# Side-chain substitutions in a minibinder against glia maturation factor gamma

The starting design was an 89-residue minibinder that rested its first helix and part of its β-sheet against glia maturation factor gamma. Every structure and binding outcome described here was predicted by modelling, and none was measured.

Target sequence: MSDSLVVCEVDPELKETLRKFRFRKETNNAAIIMKVDKDRQMVVLEDELQNISPEELKLELPERQPRFVVYSYKYVHDDGRVSYPLCFIFSSPVGCKPEQQMMYAGSKNRLVQTAELTKVFEIRTTDDLTETWLKEKLAFFR

Starting design: SRARLIRRAEAIKRIFYRVFRRIKGLRLEIVYKSDSSFVLEAFVNGVFAASFEFKVDPKDDHVFNVIARDAKGNVKFSFPLYGGDEDDN

Predicted structure:
């Protein structure tokens, strides 16, 4: 399906950044923020952030434009076990222009496949991005 | 209203042609399902490739809830689409 109806390809530089991020050894919270470059019809890197909480990450996202995020989160489980899940977050806020909505929605699956991630979450307002919300989503996987 | 749905569906089809402008041989067809819903069927070189189902949101009639399916009917993604009533270029 996606091969015949690909909206945006993944920028090769972003592909390499995602690869390095997936294999990072650091245990701090970190994020990659990605956007659609309409003119190039590519998903491109917007920002790389270190030592960033879910609440701080929320503040880095536009309230009225979509974004893709990969977030490495230090998750302490109820039994005390620590893991570092990689979370793909699609922020698709209310009020985005229709072309933007479609370009992001139509590019998400190719990007998720390229990032080789399985924990994929969506939010419809940046206010949803909180540590409580993220822990609830991650508890479903464990 | 049905007239509003038709106007919105045609505007959305134009947006989809802009979004998918790199796909050679793309043809989009509108299939109306009710006064508040329609489907865009996508064909590439005459072969059915995907569908996009649009249903007016019951709480906000400026919003379509969209479900995208591949040629086998599997849901690939969904999203709300805000607009289609005005120039959405």
């Amino acid at each position: 399906m996606s091969d015949s109806l690909v909206v945006c390809e993944v920028d090769p530089e972003l592909k390499e950044t995602l690869r390095k991020f997936r294999f990072r050894k650091e245990t701090n919270n970190a994020a990659i923020i990605m956007k659609v470059d309409k003119d190039r019809q590519m998903v491109v890197l917007e920002d790389e952030l270190q030592n960033i909480s879910p609440e701080e990450l929320k503040l880095e996202l536009p309230e009225r434009q979509p974004r893709f995020v990969v977030y490495s989160y230090k998750y302490v489980h109820d039994d005390g076990r620590v893991s570092y899940p990689l979370c793909f977050i699609f922020s698709s806020p209310v009020g985005c222009k229709p072309e933007q909505q479609m370009m992001y929605a139509g590019s998400k699956n190719r990007l998720v496949q390229t990032a080789e991630l399985t924990k994929v979450f969506e939010i419809r307002t940046t206010d949803d991005l909180t540590e409580t919300w993220l822990k609830e989503k991650l508890a479903f996987f464990r | 209203s049905r007239a509003r749905l038709i106007r919105r569906a045609e505007a959305i089809k134009r947006i989809f042609y802009r979004v998918f402008r790199r796909i050679k041989g793309l043809r989009l067809e509108i299939v109306y399902k009710s006064d508040s819903s329609f489907v865009l069927e996508a064909f590439v070189n005459g072969v059915f490739a995907a569908s996009f189902e649009f249903k007016v949101d019951p709480k906000d009639d400026h919003v379509f809830n969209v479900i995208a399916r591949d040629a086998k009917g599997n849901v690939k993604f969904s999203f709300p689409l805000y607009g289609g009533d005005e120039d959405d270029n």

On the binder's helix, Phe16, Val19 and Phe20 covered a hydrophobic patch formed by target Leu5, Val7, Met102 and Met103, while Ile15 and Arg18 met target Glu99. The binder's fifth strand, from Lys76 to Tyr82, ran along the target helix carrying Met102 and made backbone hydrogen bonds to target Asn109 and Gln101. Binder Ile23, Ala50 and Phe52 gathered around target Leu5. Each step was compared with its parent, the best design up to that point.

(1) The first step put aspartate in place of Pro80 and valine in place of Tyr82 on the binder's fifth strand. The proline had rested on target Arg124, and the tyrosine on target Val94 and Gln101. The pair was predicted to be tolerated. Asp80 only grazed the target, while Val82 lost the ring's packing but kept the backbone hydrogen bond to target Gln101, suggesting that neither original side chain was essential. The parent was retained.

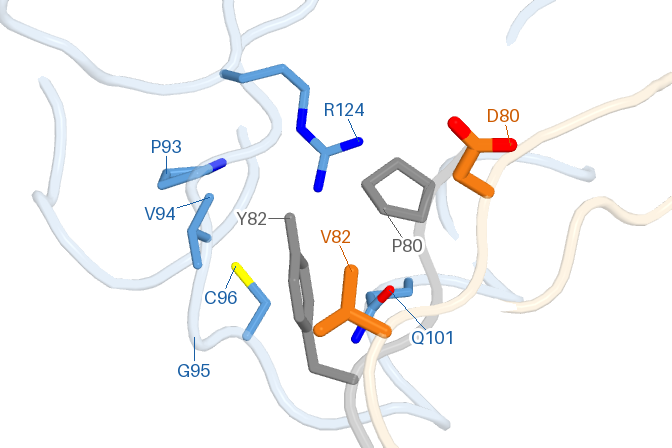
Valine in place of Tyr82 and aspartate in place of Pro80 near target Val94, Gln101 and Arg124, with old side chains gray, new ones orange and target residues blue. Throughout, dashed lines are the polar contacts of just the one model drawn; some don't hold up in repeat predictions, and the text doesn't count them.

(2) Leucine was tried in place of Ile23, a binder loop residue lying against target Leu5. Computed binding was essentially unchanged, and the parent stood. Leucine made the same contact, as might be expected of an equally large hydrophobic side chain.

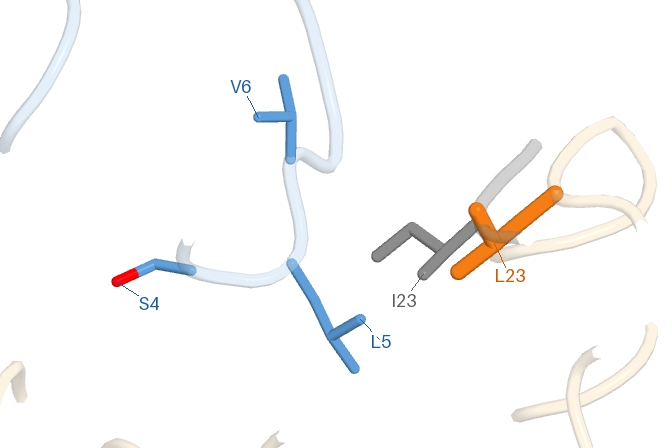
Leucine in place of Ile23, beside target Ser4, Leu5 and Val6.

(3) This step combined phenylalanine in place of the binder's own Leu5, which had no lasting target contact, with serine in place of Gly84, which brushed target Pro98. The substitutions were predicted to be harmless and were not carried forward. The phenylalanine stayed off the interface, and the serine settled against target Pro98, a contact probably too small to matter.

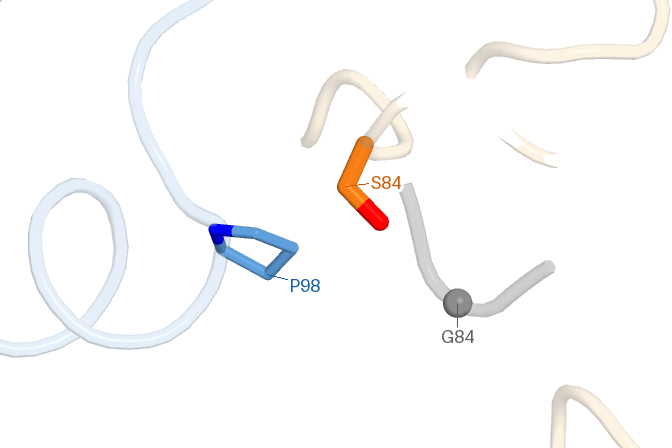
Serine in place of Gly84 near target Pro98, with the old binder superimposed on the new pose.

(4) Tyrosine was introduced in place of Ile15, which leaned from the binder's helix onto target Glu99. This variant was expected to be a weaker binder and was set aside. The ring lay against target Pro98 and Met102 instead, while binder Phe20 lost touch with target Met102, and binder Phe79 with target Gln101. The bulkier side chain may have fitted poorly, although the same two losses had accompanied a neutral result in step 1.

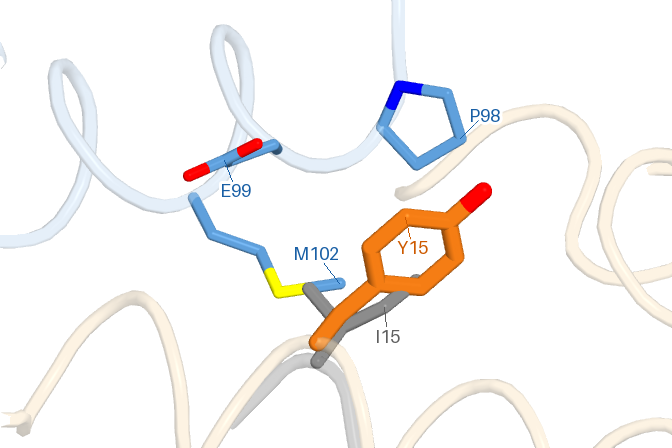
Tyrosine in place of Ile15, with target Pro98, Glu99 and Met102.

(5) Near the binder's C-terminus, glutamate went in place of Asp88, which had skimmed target Pro98. Computed binding held level, so the parent remained. The longer acid made only a glancing contact with target Lys97, apparently without forming a useful charge pair.

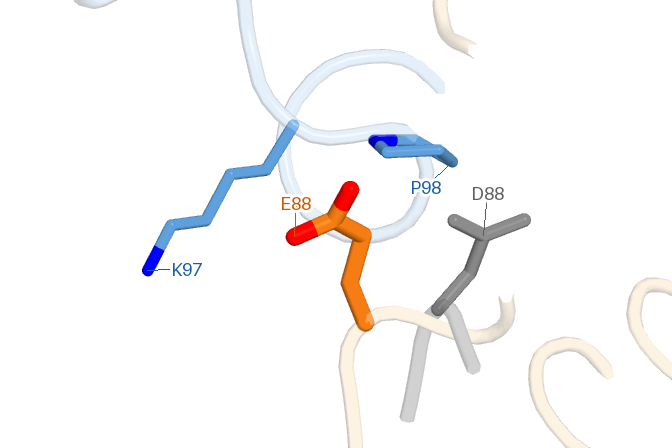
Glutamate in place of Asp88, near target Lys97 and Pro98.

(6) Methionine in place of Arg22 altered a binder loop residue that rested on target Gln41. The substitution was predicted to be tolerated but was not adopted. Methionine met the same glutamine, which suggested that this contact did not need a positive charge.

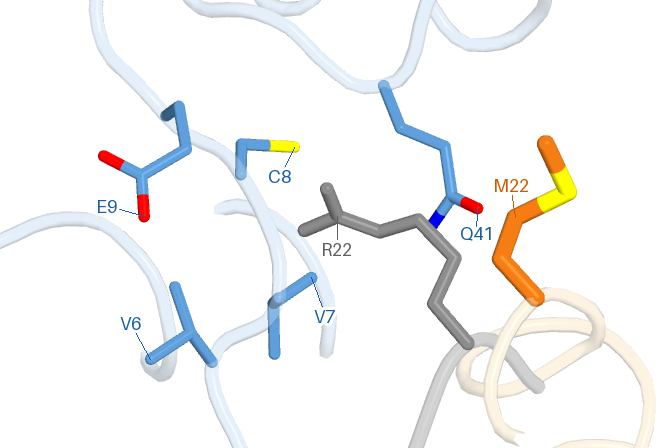
Methionine in place of Arg22, with target Val7 and Gln41.

(7) On the binder's third strand, glutamate was put in place of Ala50, a neighbour of target Leu5. The predicted effect was neutral, leaving the parent as it was. Glutamate still touched that leucine, presumably through its methylene groups, while binder Tyr82 exchanged its contacts with target Gln101 for packing against target Gly95.

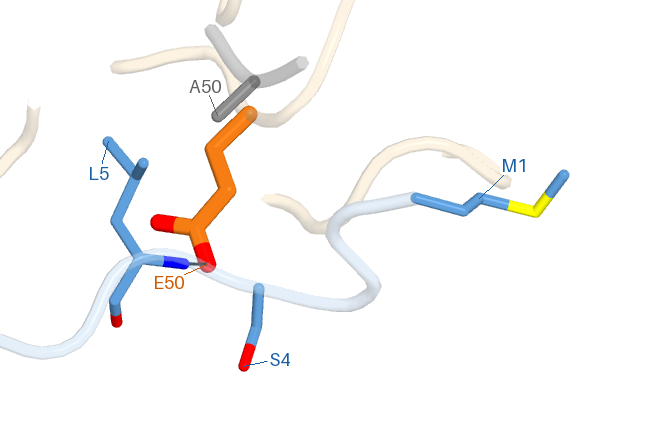
Glutamate in place of Ala50, near target Met1, Ser4 and Leu5.

(8) Tryptophan was tested in place of Tyr82, the binder residue contacting target Val94 and Gln101. Computed binding stayed about the same, and tyrosine was kept. The indole lay over target Val94 and Gly95, and the backbone hydrogen bond to Gln101 was lost. New packing may have offset that loss, or the position may simply have contributed little.

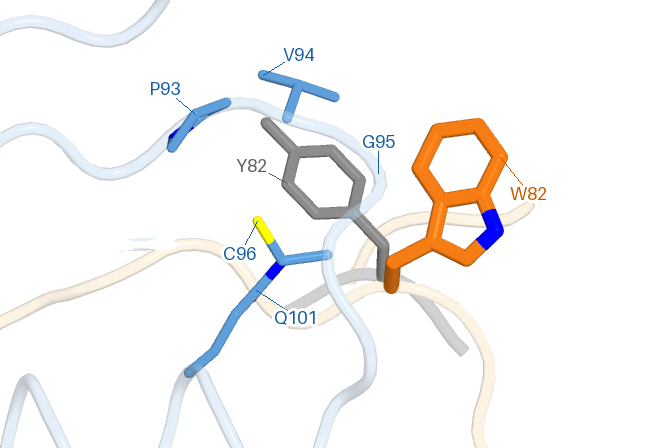
Tryptophan in place of Tyr82, with target Val94, Gly95 and Gln101.

(9) The binder's second strand received threonine in place of Val44, which had only just reached target Leu5. This was predicted to be harmless, and the parent was unchanged. Threonine, similar in shape but more polar, made no persistent target contact; there had probably been little to lose.

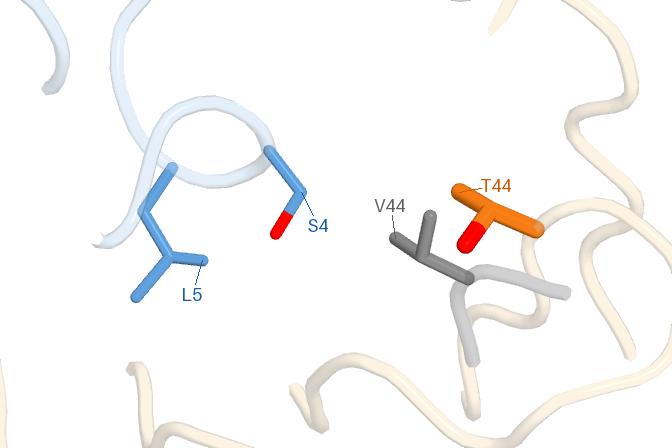
Threonine in place of Val44, near target Ser4 and Leu5.

(10) Lysine in place of Arg18 was paired with phenylalanine in place of Leu26. The binder's arginine had formed a salt bridge with target Glu99, whereas its leucine had no regular target partner. Together they left computed binding much as before, and neither was kept. Lysine scarcely reached Glu99, and phenylalanine gained contact with target Leu5. A loss and a gain may have cancelled, but neither was tested alone.

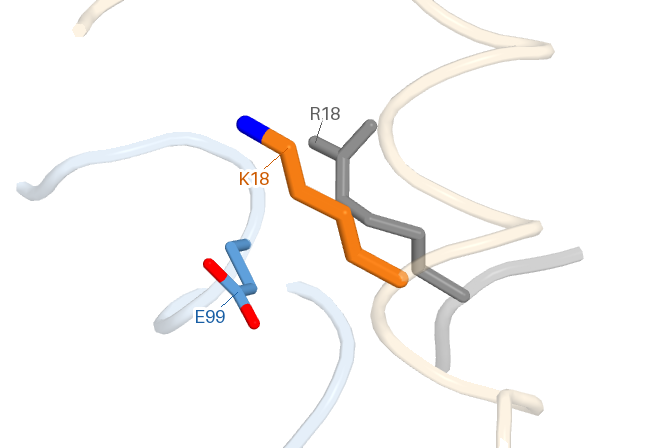
Lysine in place of Arg18, beside target Glu99.

(11) Methionine was put in place of Phe16, which projected from the binder's helix onto target Met102. The substitution was predicted to be advantageous, and this variant became the parent. Met16 kept the contact, and binder Ile12, Ile15 and Leu81 now also reached Met102, although binder Phe20 no longer did and binder Phe79 left target Gln101. A flexible, unbranched side chain plausibly let its neighbours close around the target methionine better than a rigid ring had.

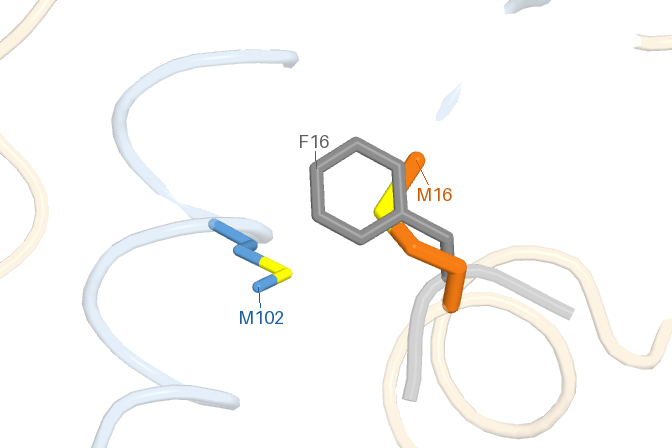
Methionine in place of Phe16, beside target Met102.

(12) Leucine went in place of Ala42, on the binder's second strand and in faint contact with target Leu5. Computed binding went up, and Leu42 joined Met16 in the parent. The contacts did not explain this: leucine had no consistent target partner, binder Ile23 left target Leu5, and hydrogen bonds from binder Arg22 and Tyr82 to the target disappeared. An effect on the binder's own packing was one possibility.

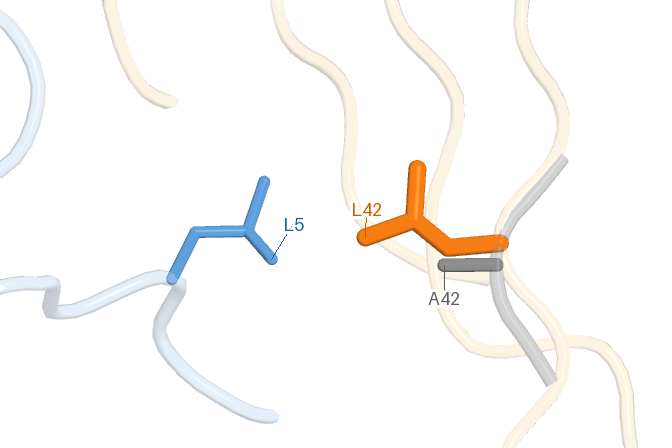
Leucine in place of Ala42, near target Leu5.

(13) The binder next received tyrosine in place of Arg22 and valine in place of Ala50, residues that had touched target Gln41 and Leu5, respectively. The combination was predicted to destabilize the complex and was dropped. Tyrosine lay against target Val7 and Gln41 and hydrogen-bonded to the backbone of target Val6, and valine still met Leu5, but binder Arg21 lost its contact with Gln41. Either the rigid ring or the branched valine might have strained the fit; their effects could not be separated.

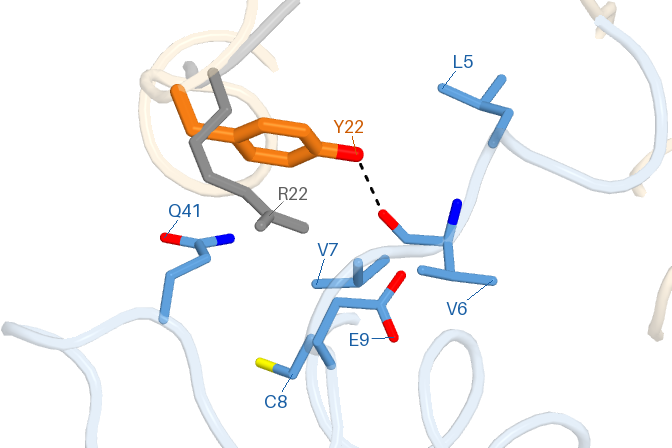
Tyrosine in place of Arg22, with target Val6, Val7 and Gln41.

(14) Histidine was tried in place of Lys72, a binder loop residue without a settled target contact. Predicted binding hardly moved, and the parent was retained. Histidine likewise stayed clear of the target, which probably accounted for the result.

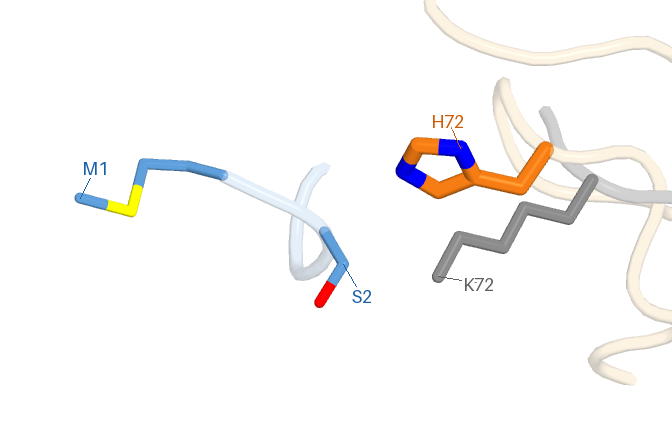
Histidine in place of Lys72, with target Met1 and Ser2.

(15) Leucine in place of Arg22 was combined with serine in place of Glu53. Of these binder residues, only the arginine had engaged the target, at Gln41. The pair was predicted to be tolerated and did not replace the parent. Leucine preserved that contact, and serine made none. Binder Arg21 again parted from target Gln41, so that loss alone was unlikely to explain step 13.

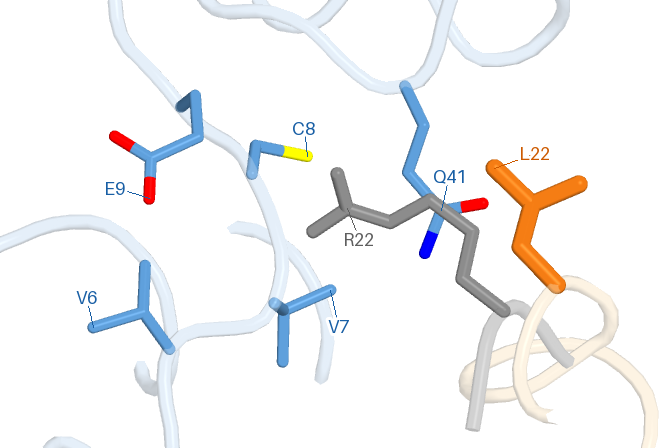
Leucine in place of Arg22, with target Val7 and Gln41.

(16) Glutamine in place of Leu42 was introduced with tyrosine in place of Phe77. The binder's leucine had lacked a stable target contact, while its phenylalanine lay on target Leu5, Ala105 and Gly106. The pair was predicted to stabilize the complex, and both were kept. Gln42 rested against target Ser4 and hydrogen-bonded to its side chain and backbone, and binder Ile23 also reached that serine. Tyr77 preserved the ring's packing and added a hydrogen bond to the backbone of target Leu5. These polar contacts probably secured the target's N-terminal segment, though neither substitution could be credited alone.

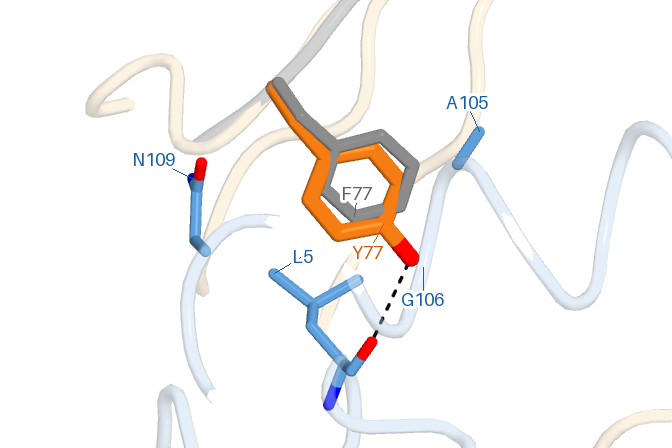
Tyrosine in place of Phe77, with target Leu5, Ala105, Gly106 and Asn109.

The best design overall carried methionine in place of Phe16, glutamine in place of Ala42 and tyrosine in place of Phe77. It was expected to be a far stronger binder than the starting design, and its interface was modelled with confidence.

Final design: SRARLIRRAEAIKRIMYRVFRRIKGLRLEIVYKSDSSFVLEQFVNGVFAASFEFKVDPKDDHVFNVIARDAKGNVKYSFPLYGGDEDDN

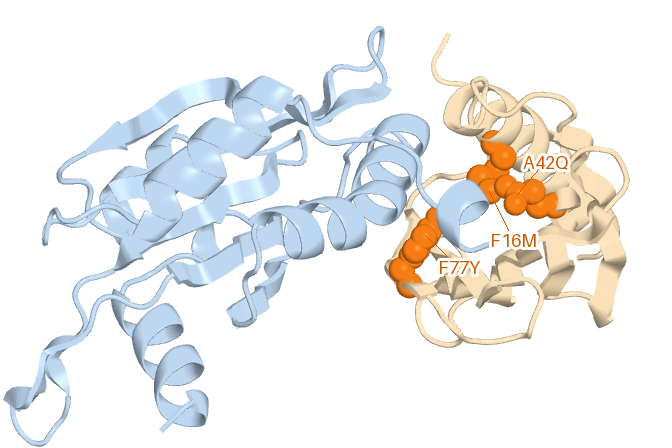
The whole final complex, with the target pale blue, the binder pale orange and side chains that differ from the start as orange spheres.

The predictions favored a binder that enclosed two hydrophobic target residues, Met102 and Leu5. Around Met102, they preferred flexible methionine to phenylalanine at binder position 16, among the nonpolar side chains of binder Ile12, Ile15, Val19, Phe79 and Leu81. Around target Leu5 and Ser4, they favored packing from binder Phe20, Ala50 and Phe52 together with hydrogen-bonding partners: an amide at position 42 paired with a hydroxyl-bearing ring at 77. Backbone hydrogen bonds from binder Val19, Lys76 and Tyr82 and the salt bridge from binder Arg18 to target Glu99 bordered these patches.

Binder positions 23, 44, 72, 80, 82, 84 and 88 accepted the substitutions tried without predicted benefit, and position 22 accommodated arginine, methionine or leucine. The predictions argued against tyrosine at position 15, and against tyrosine at 22 combined with valine at 50, even though both variants made new contacts with the target.